# Shaping a nanobody against thiamine phosphate pyrophosphorylase

The target is thiamine phosphate pyrophosphorylase from *Acidomonas methanolica*, an enzyme of vitamin B1 synthesis. The site is a largely helical surface formed by two stretches near the start of its chain.

Target sequence: MSDPELYFVLPPSFDPVRHMSVLREALELGRPTALRLAVTEEAAARTQATALQHVLRAQDIALILTNLPALARQLDCDGVQLDATSPLLATARKALGEDRQLGIACPPTRDAAMSAGEAGADYIALPPEGADVVRWWGEMMELPTVADPLSTSAEARAMAGAGVDFLTLRIDCTAPDQMRAQIRDWADLRPGRPASARPA

Starting nanobody: EVQLVESGGGLVQPGGSLRLSCAASGFTVSRNIMAWFRQAPGKEREFVAESYPDGNTFYGASVVGRFTMSRDDSKNTVYLQMNSLRAEDTAVYYCAALVYRPELGFVGYWGQGTLVTVSS

The predicted pose of the binder on its target:
């Protein structure tokens, strides 16, 4: 049994020129295995991804775009997350290629999760209402699960208790003190890690 | 045409200092992301330092406290001041730039590199 990994989500407002120092601190503190750009406007996503890619690759962090499979392929990002209802889903694998991750965010039902797997997902993302689906999925399937979106520590605890593989955390670099506290709270949900011991 | 030309590499004793320069042409250093990387023989390229237009600068864990990156906007040049050099700092040092290009985002450019050898 392994602890859940952290999965950062950057808001559309992230400005790589102004916010990179705070982001680098967040990456060191949280040690996420993945980071997703929430921005869906193509020019802004390109600006963020091209500014970040070298930092993320150097730390072995997967770069995931939202709703932009063709751009993810063009920029050699690690993957894309789509909503299960997205019209892009039917062509997403072709646009993305076979070697990149396709995440599918789906409603919190067993049928929706199964449909996402059948659509070729490499991971499924479930909201906190789907803790029972996460638990069931872990008994039956090998595809990873991502708790997304999460708004509170209580939601994160419930999804961790259900056995989710990744916990998402929205990283607001304009509020660095709040960001640090949230990263520490999420990191403390990893049961094998000391609650107070992380140096710098 | 974007060009980056490194200079200042050479042979230095352990504990010594060296200053590398990177002269840029074809873009304005003050408005773009500038970086230093290094590659020792048989190893992957390693991040050394990165400087942003807002003045923030970041260092790799192996060099923090010993290396300082700076900019001289009037000469369109960046520098890497390397102090307290160690044998493991021996590498080819590369200047790099992420230059914002409309419709492309940030595009990476690399210099040819300059060799730094720290004698044992």

Residues are numbered sequentially along each chain, not by an antibody scheme. All structures here are computer models, and every binding outcome is a prediction drawn from them.

One stretch of the site runs from target Pro16 to Leu27, the other from Arg46 to Gln59. Each step swaps one or more binder residues in the incumbent, the best design so far, and is judged against it.

## The CDR2 and CDR3 loops

What would you expect from swapping threonine 57 to alanine, glutamate 103 to aspartate, leucine 104 to histidine and glycine 105 to proline? Expect far weaker binding, with no reliable placement on the target. In the starting design, binder Glu103 makes a backbone hydrogen bond to target Arg46, Leu104 and Gly105 only graze the surface, and Thr57 has no steady contact. Proline might distort the loop, but no single swap can be blamed.

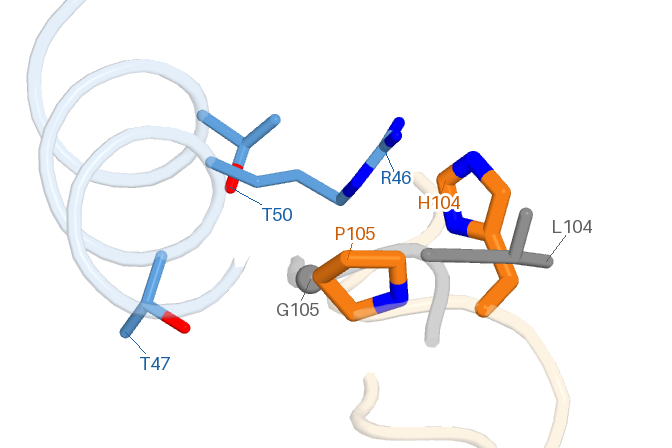
Glycine 105 to proline and leucine 104 to histidine, overlaid on the earlier pose, with old side chains gray, new ones orange and target Arg46, Thr47 and Thr50 blue. Dashes in these pictures mark polar contacts in a single prediction; some don't hold up in repeat predictions, and the text doesn't count them.

Does swapping tyrosine 52 to asparagine, asparagine 56 to valine, glutamate 103 to tyrosine and glycine 105 to lysine undermine what the incumbent does well? Yes, predicted binding falls sharply, and the model cannot settle on a complex. The swaps remove the ring that lies against target Met20 and the amide that hydrogen-bonds to target Ser21, while adding bulk near Arg46. Any of these could contribute.

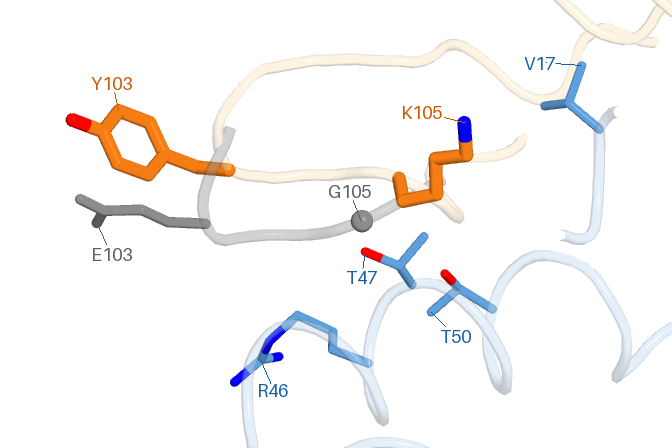
Glutamate 103 to tyrosine and glycine 105 to lysine, overlaid on the earlier pose near target Val17, Arg46, Thr47 and Thr50.

Could swapping tyrosine 52 to isoleucine boost binding? No, predicted binding is far weaker, and the binder's position becomes uncertain. Isoleucine is hydrophobic, but it is shorter than tyrosine and branches near the backbone. It probably cannot cover target Met20 as a flat ring does.

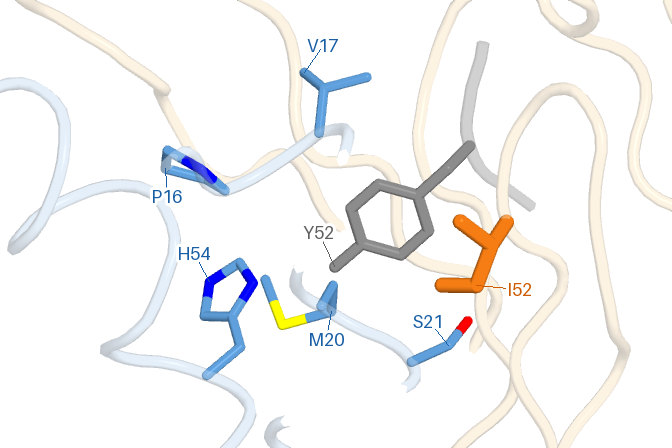
Tyrosine 52 to isoleucine, with target Pro16, Val17, Met20, Ser21 and His54.

What would you expect from swapping tyrosine 52 to alanine, proline 53 to isoleucine, phenylalanine 58 to histidine and leucine 98 to histidine? Expect a large loss of binding and no dependable complex. The original CDR2 residues rest against the target, Tyr52 on Met20, Pro53 on Val17, and Phe58 on Ser21 and Arg24, while Leu98 in CDR3 skims the other helix. Lost nonpolar contact is a plausible cause, though the swaps cannot be separated.

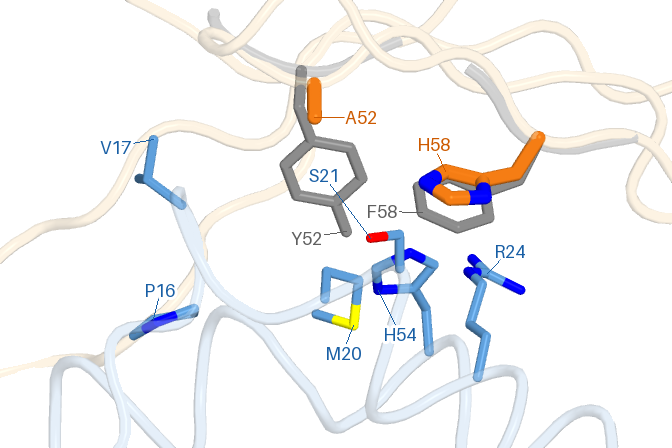
Phenylalanine 58 to histidine and tyrosine 52 to alanine, overlaid on the earlier pose near target Met20, Ser21 and Arg24.

## CDR3 beside target Arg46 and Thr50

Does swapping phenylalanine 106 to histidine undermine the incumbent? Yes, the prediction is far worse, with no convincing fit. Binder Phe106 nestles against target Val17, Thr47, Thr50 and Ala51, and its backbone hydrogen-bonds to Thr50. Histidine's smaller, more polar ring seems a poor match for this patch of methyl groups.

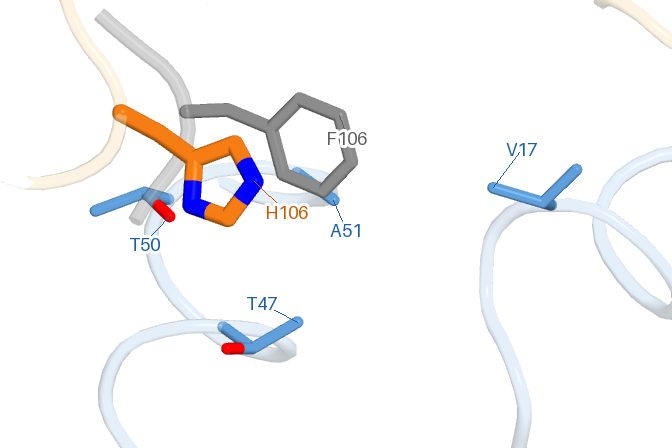
Phenylalanine 106 to histidine, overlaid on the earlier pose near target Val17, Thr47, Thr50 and Ala51.

Could swapping phenylalanine 106 to leucine strengthen binding? No, predicted binding again drops steeply, and no trustworthy complex emerges. Leucine keeps the nonpolar character but lacks the broad, flat face. Taken with histidine, this suggests that the patch needs a large aromatic ring.

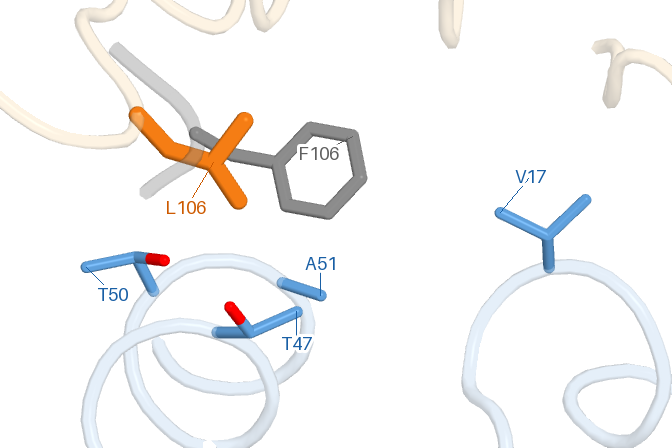
Phenylalanine 106 to leucine, overlaid on the earlier pose near target Val17, Thr47, Thr50 and Ala51.

What would you expect from swapping leucine 104 to glutamate? Expect far stronger binding, so this variant becomes the incumbent. Both side chains only brush target Arg46 and Thr50, so local contacts do not explain the gain. A negative charge near arginine may help, although no salt bridge appears.

Elsewhere, binder Phe47 now meets target Arg24, Phe58 reaches Glu28 and Leu98 meets Ala51. Binder Asn56 and Phe58 lose their hold on target Ser21.

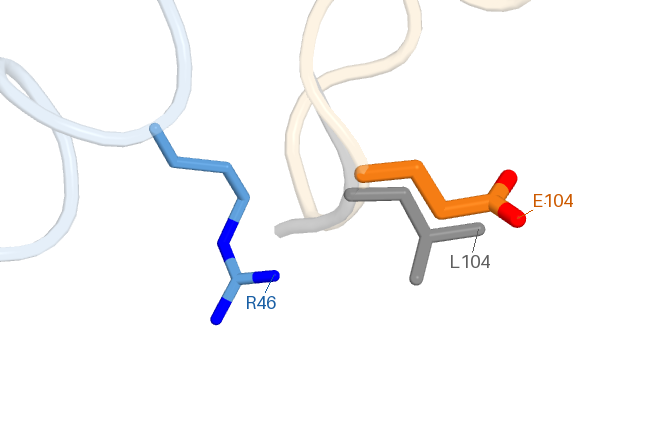
Leucine 104 to glutamate, with target Arg46.

## Around target Ser21, Arg24 and His54

Does swapping phenylalanine 58 to glycine and glutamate 103 to glutamine undermine the incumbent? Yes, predicted binding is much weaker, and the placement is unreliable. Binder Phe58 lies against target Arg24 and Glu28, whereas Glu103 now hardly reaches Arg46. The missing ring is the likelier cause, but the pair does not prove it.

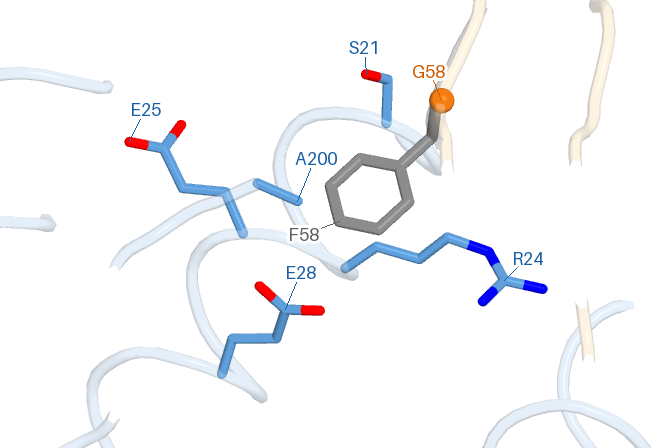
Phenylalanine 58 to glycine, overlaid on the earlier pose near target Ser21, Arg24, Glu25 and Glu28.

Could swapping phenylalanine 58 to leucine improve binding? No, the model predicts a large decline. Leucine still contacts target Arg24 but no longer reaches Glu28. An aromatic face can lie along an arginine and interact with its positive charge, which may be what leucine lacks.

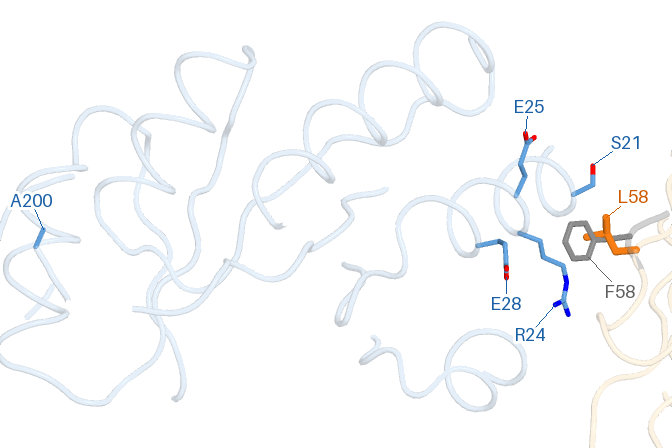
Phenylalanine 58 to leucine, with target Ser21, Arg24, Glu25 and Glu28.

What would you expect from swapping asparagine 56 to glycine? Expect stronger binding, and the swap is carried forward. Asparagine by now only grazes target Ser21, while glycine hydrogen-bonds to it through the backbone. Binder Asp54 gains contact with target Arg18 and a hydrogen bond to the Met20 backbone, and Tyr52 meets Arg24.

The loop may sit more snugly without the amide. That comes at a price, as binder Phe47 leaves target Arg24, Tyr52 leaves Ser21 and Phe58 leaves Glu28.

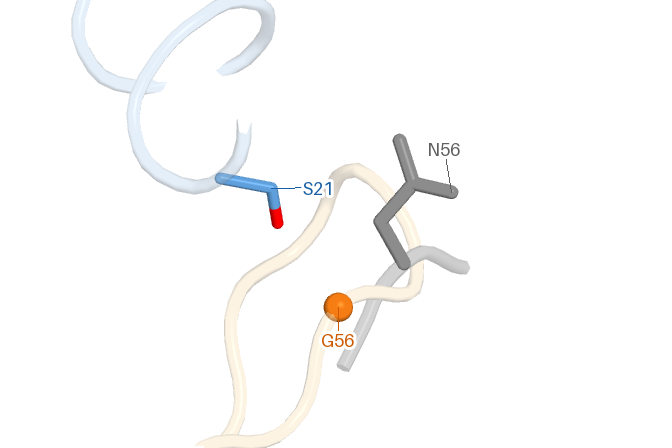
Asparagine 56 to glycine, with target Ser21.

Does swapping leucine 98 to methionine and glutamate 103 to tyrosine undermine the incumbent? Yes, predicted binding suffers badly. Binder Leu98 rests on target His54, whereas the more flexible methionine only skims His54 and Thr50. Position 103 stays at the fringe of target Arg46. Looser packing may matter, but so may the lost negative charge.

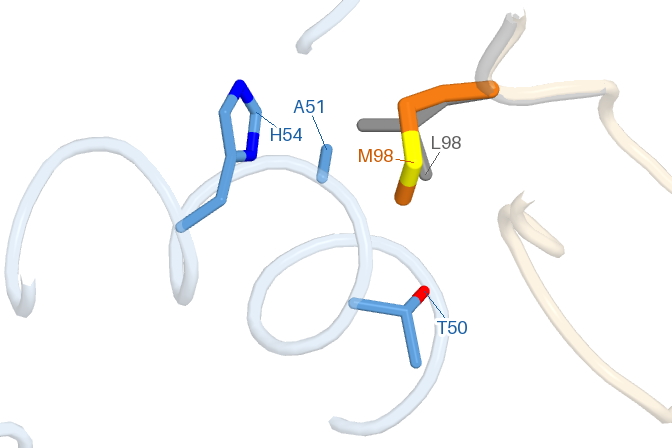
Leucine 98 to methionine, with target Thr50, Ala51 and His54.

## The loops facing target Ser21 and Thr50

Could swapping glycine 56 to glutamate, glutamate 103 to glutamine, glycine 105 to alanine and phenylalanine 106 to tyrosine boost binding? No, it is predicted to be far weaker, with no settled position on the target. The swaps put a long side chain where the binder's backbone bonds to target Ser21, and also alter CDR3 beside Thr50. Crowding is possible at either place.

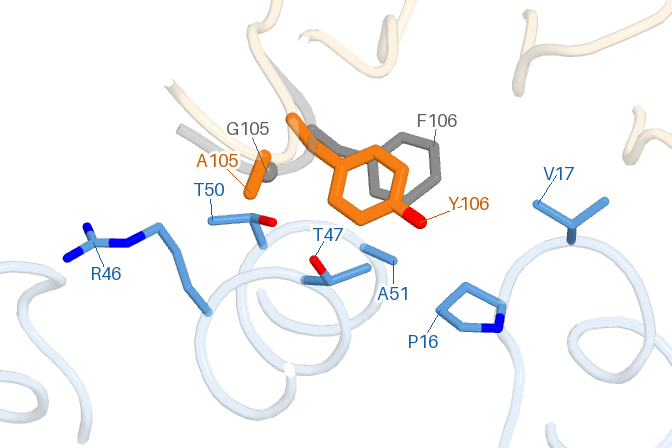
Phenylalanine 106 to tyrosine and glycine 105 to alanine, overlaid on the earlier pose near target Arg46, Thr47, Thr50 and Ala51.

What would you expect from swapping phenylalanine 106 to tyrosine alone? Expect weaker binding. The ring keeps its contacts with target Thr47, Thr50 and Ala51, and the backbone bond to Thr50 survives, but contact with Pro16 goes. Binder Tyr100 gains a hydrogen bond to target Thr47, while Asp54 loses its bonds to the backbone of Met20 and Ser21. In this setting, the added hydroxyl may nudge the binder enough to loosen CDR2.

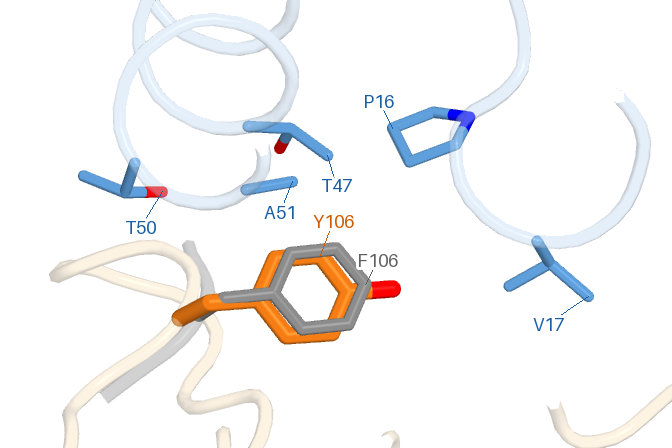
Phenylalanine 106 to tyrosine, with target Pro16, Val17, Thr47, Thr50 and Ala51.

Does swapping glycine 56 to glutamine undermine the incumbent? Yes, the predicted loss is large, and the model finds no reliable complex. Glycine brings the binder's backbone close enough to bond with target Ser21. A long side chain probably does not fit that close approach.

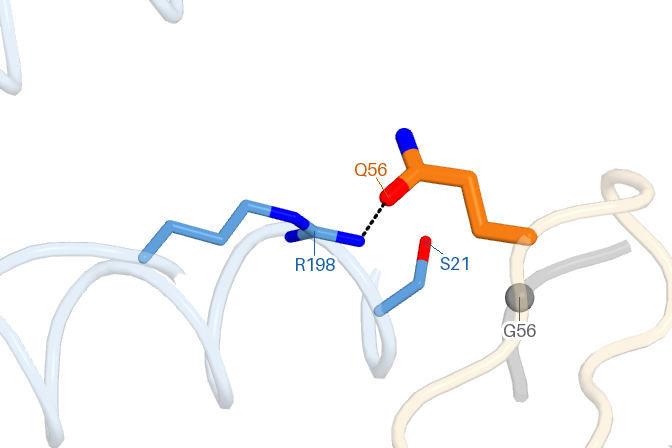
Glycine 56 to glutamine, with target Ser21 and Arg198.

## Around target Met20 and the neighboring helix

Could swapping isoleucine 33 to leucine, proline 53 to leucine, aspartate 54 to glycine and glycine 105 to leucine raise affinity? No, predicted affinity falls a long way, and the fit is uncertain. Binder Ile33, Pro53 and Gly105 touch the target only lightly. Asp54, however, hydrogen-bonds to target Ser21 and to the backbone of Met20 and Ser21. Its carboxylate is the most obvious loss, though it is not tested alone.

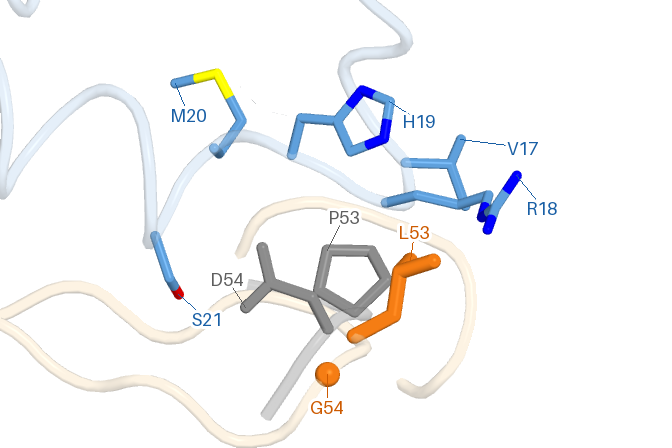
Aspartate 54 to glycine and proline 53 to leucine, overlaid on the earlier pose near target Val17, Arg18, Met20 and Ser21.

What would you expect from swapping arginine 31 to threonine and tyrosine 52 to phenylalanine? Expect stronger binding, and both swaps join the incumbent. Position 31 in CDR1 has no steady contact before or after. At 52, the ring gives up its contacts with target Arg24, including a hydrogen bond, keeps Met20, and gains Ala51 and Val55.

Binder Ile33 also settles on target Ala51, and framework Phe37 and Phe47 on His54, while Glu50 loses its salt bridge to Arg24. Removing the hydroxyl plausibly suits this nonpolar patch, but the credit belongs to the pair.

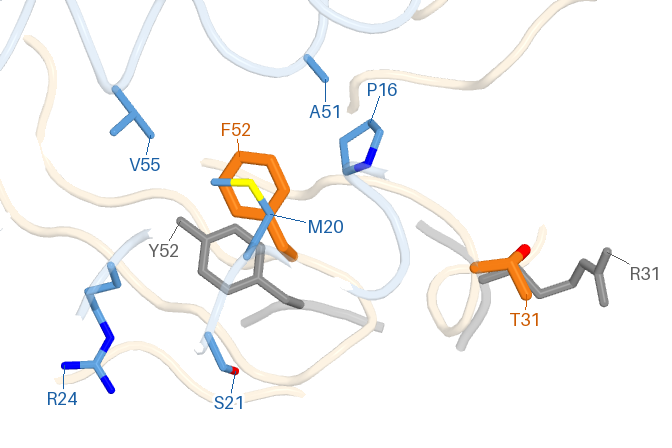
Tyrosine 52 to phenylalanine and arginine 31 to threonine, with target Met20, Arg24, Ala51 and Val55.

Does swapping glycine 56 to threonine, glutamate 103 to glycine, phenylalanine 106 to tyrosine and glycine 108 to glutamate undermine the incumbent? No, it is predicted to build on it, and all four are kept. Compact Thr56 lies against target Met20, Ser21 and Arg24 and hydrogen-bonds to the Ser21 backbone. Binder Thr57 gains a backbone bond to target Arg24. Glu108 forms a hydrogen bond to target His54 as binder Glu50 loses its own.

Gly103 remains peripheral, and Tyr106 keeps the contacts of phenylalanine. Since tyrosine was predicted to be worse alone in an earlier design, it may simply be tolerated here. No one swap can claim the gain.

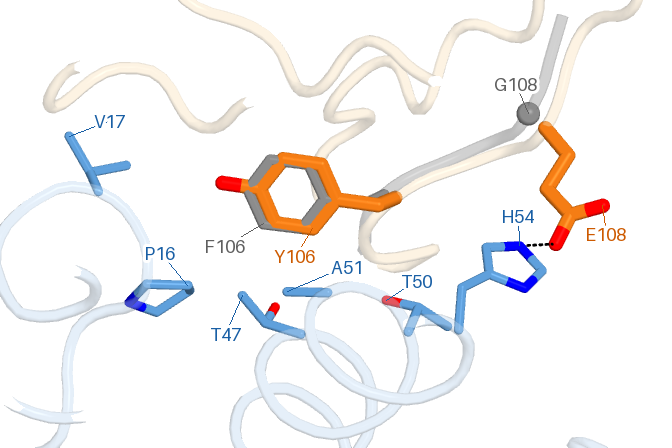
Phenylalanine 106 to tyrosine and glycine 108 to glutamate, with target Thr47, Thr50, Ala51 and His54.

## The whole interface

This last incumbent is the best design overall. It has a confidently modeled interface and is predicted to bind far better than the start. Its new residues are Thr31, Phe52, Thr56, Gly103, Glu104, Tyr106 and Glu108.

Final nanobody: EVQLVESGGGLVQPGGSLRLSCAASGFTVSTNIMAWFRQAPGKEREFVAESFPDGTTFYGASVVGRFTMSRDDSKNTVYLQMNSLRAEDTAVYYCAALVYRPGEGYVEYWGQGTLVTVSS

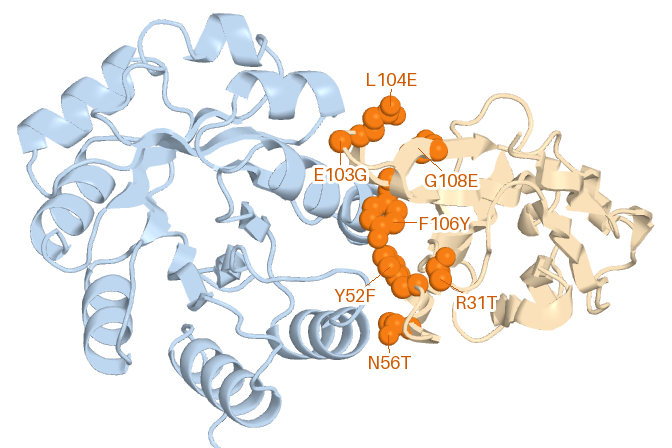
The final complex, with the target pale blue, the binder pale orange and the side chains that differ from the start as orange spheres.

The predictions favor large aromatic rings at three binder positions: 52 against target Met20, Ala51 and Val55; 58 against Met20, Arg24 and Val55; and 106 against Thr47, Thr50 and Ala51. Binder Phe37, Phe47 and Leu98 add nonpolar contact around target His54.

Around this core, the favored designs have Asp54 bonding to the backbone of target Met20 and Ser21, and glycine or threonine at binder position 56. Glutamate at 104 gives a large predicted gain without a clear contact, while glutamate at 108 reaches target His54 but is supported only as part of a group.

The predictions argue against trading any of the three rings for an aliphatic side chain, against histidine at 106, and against a long side chain at 56.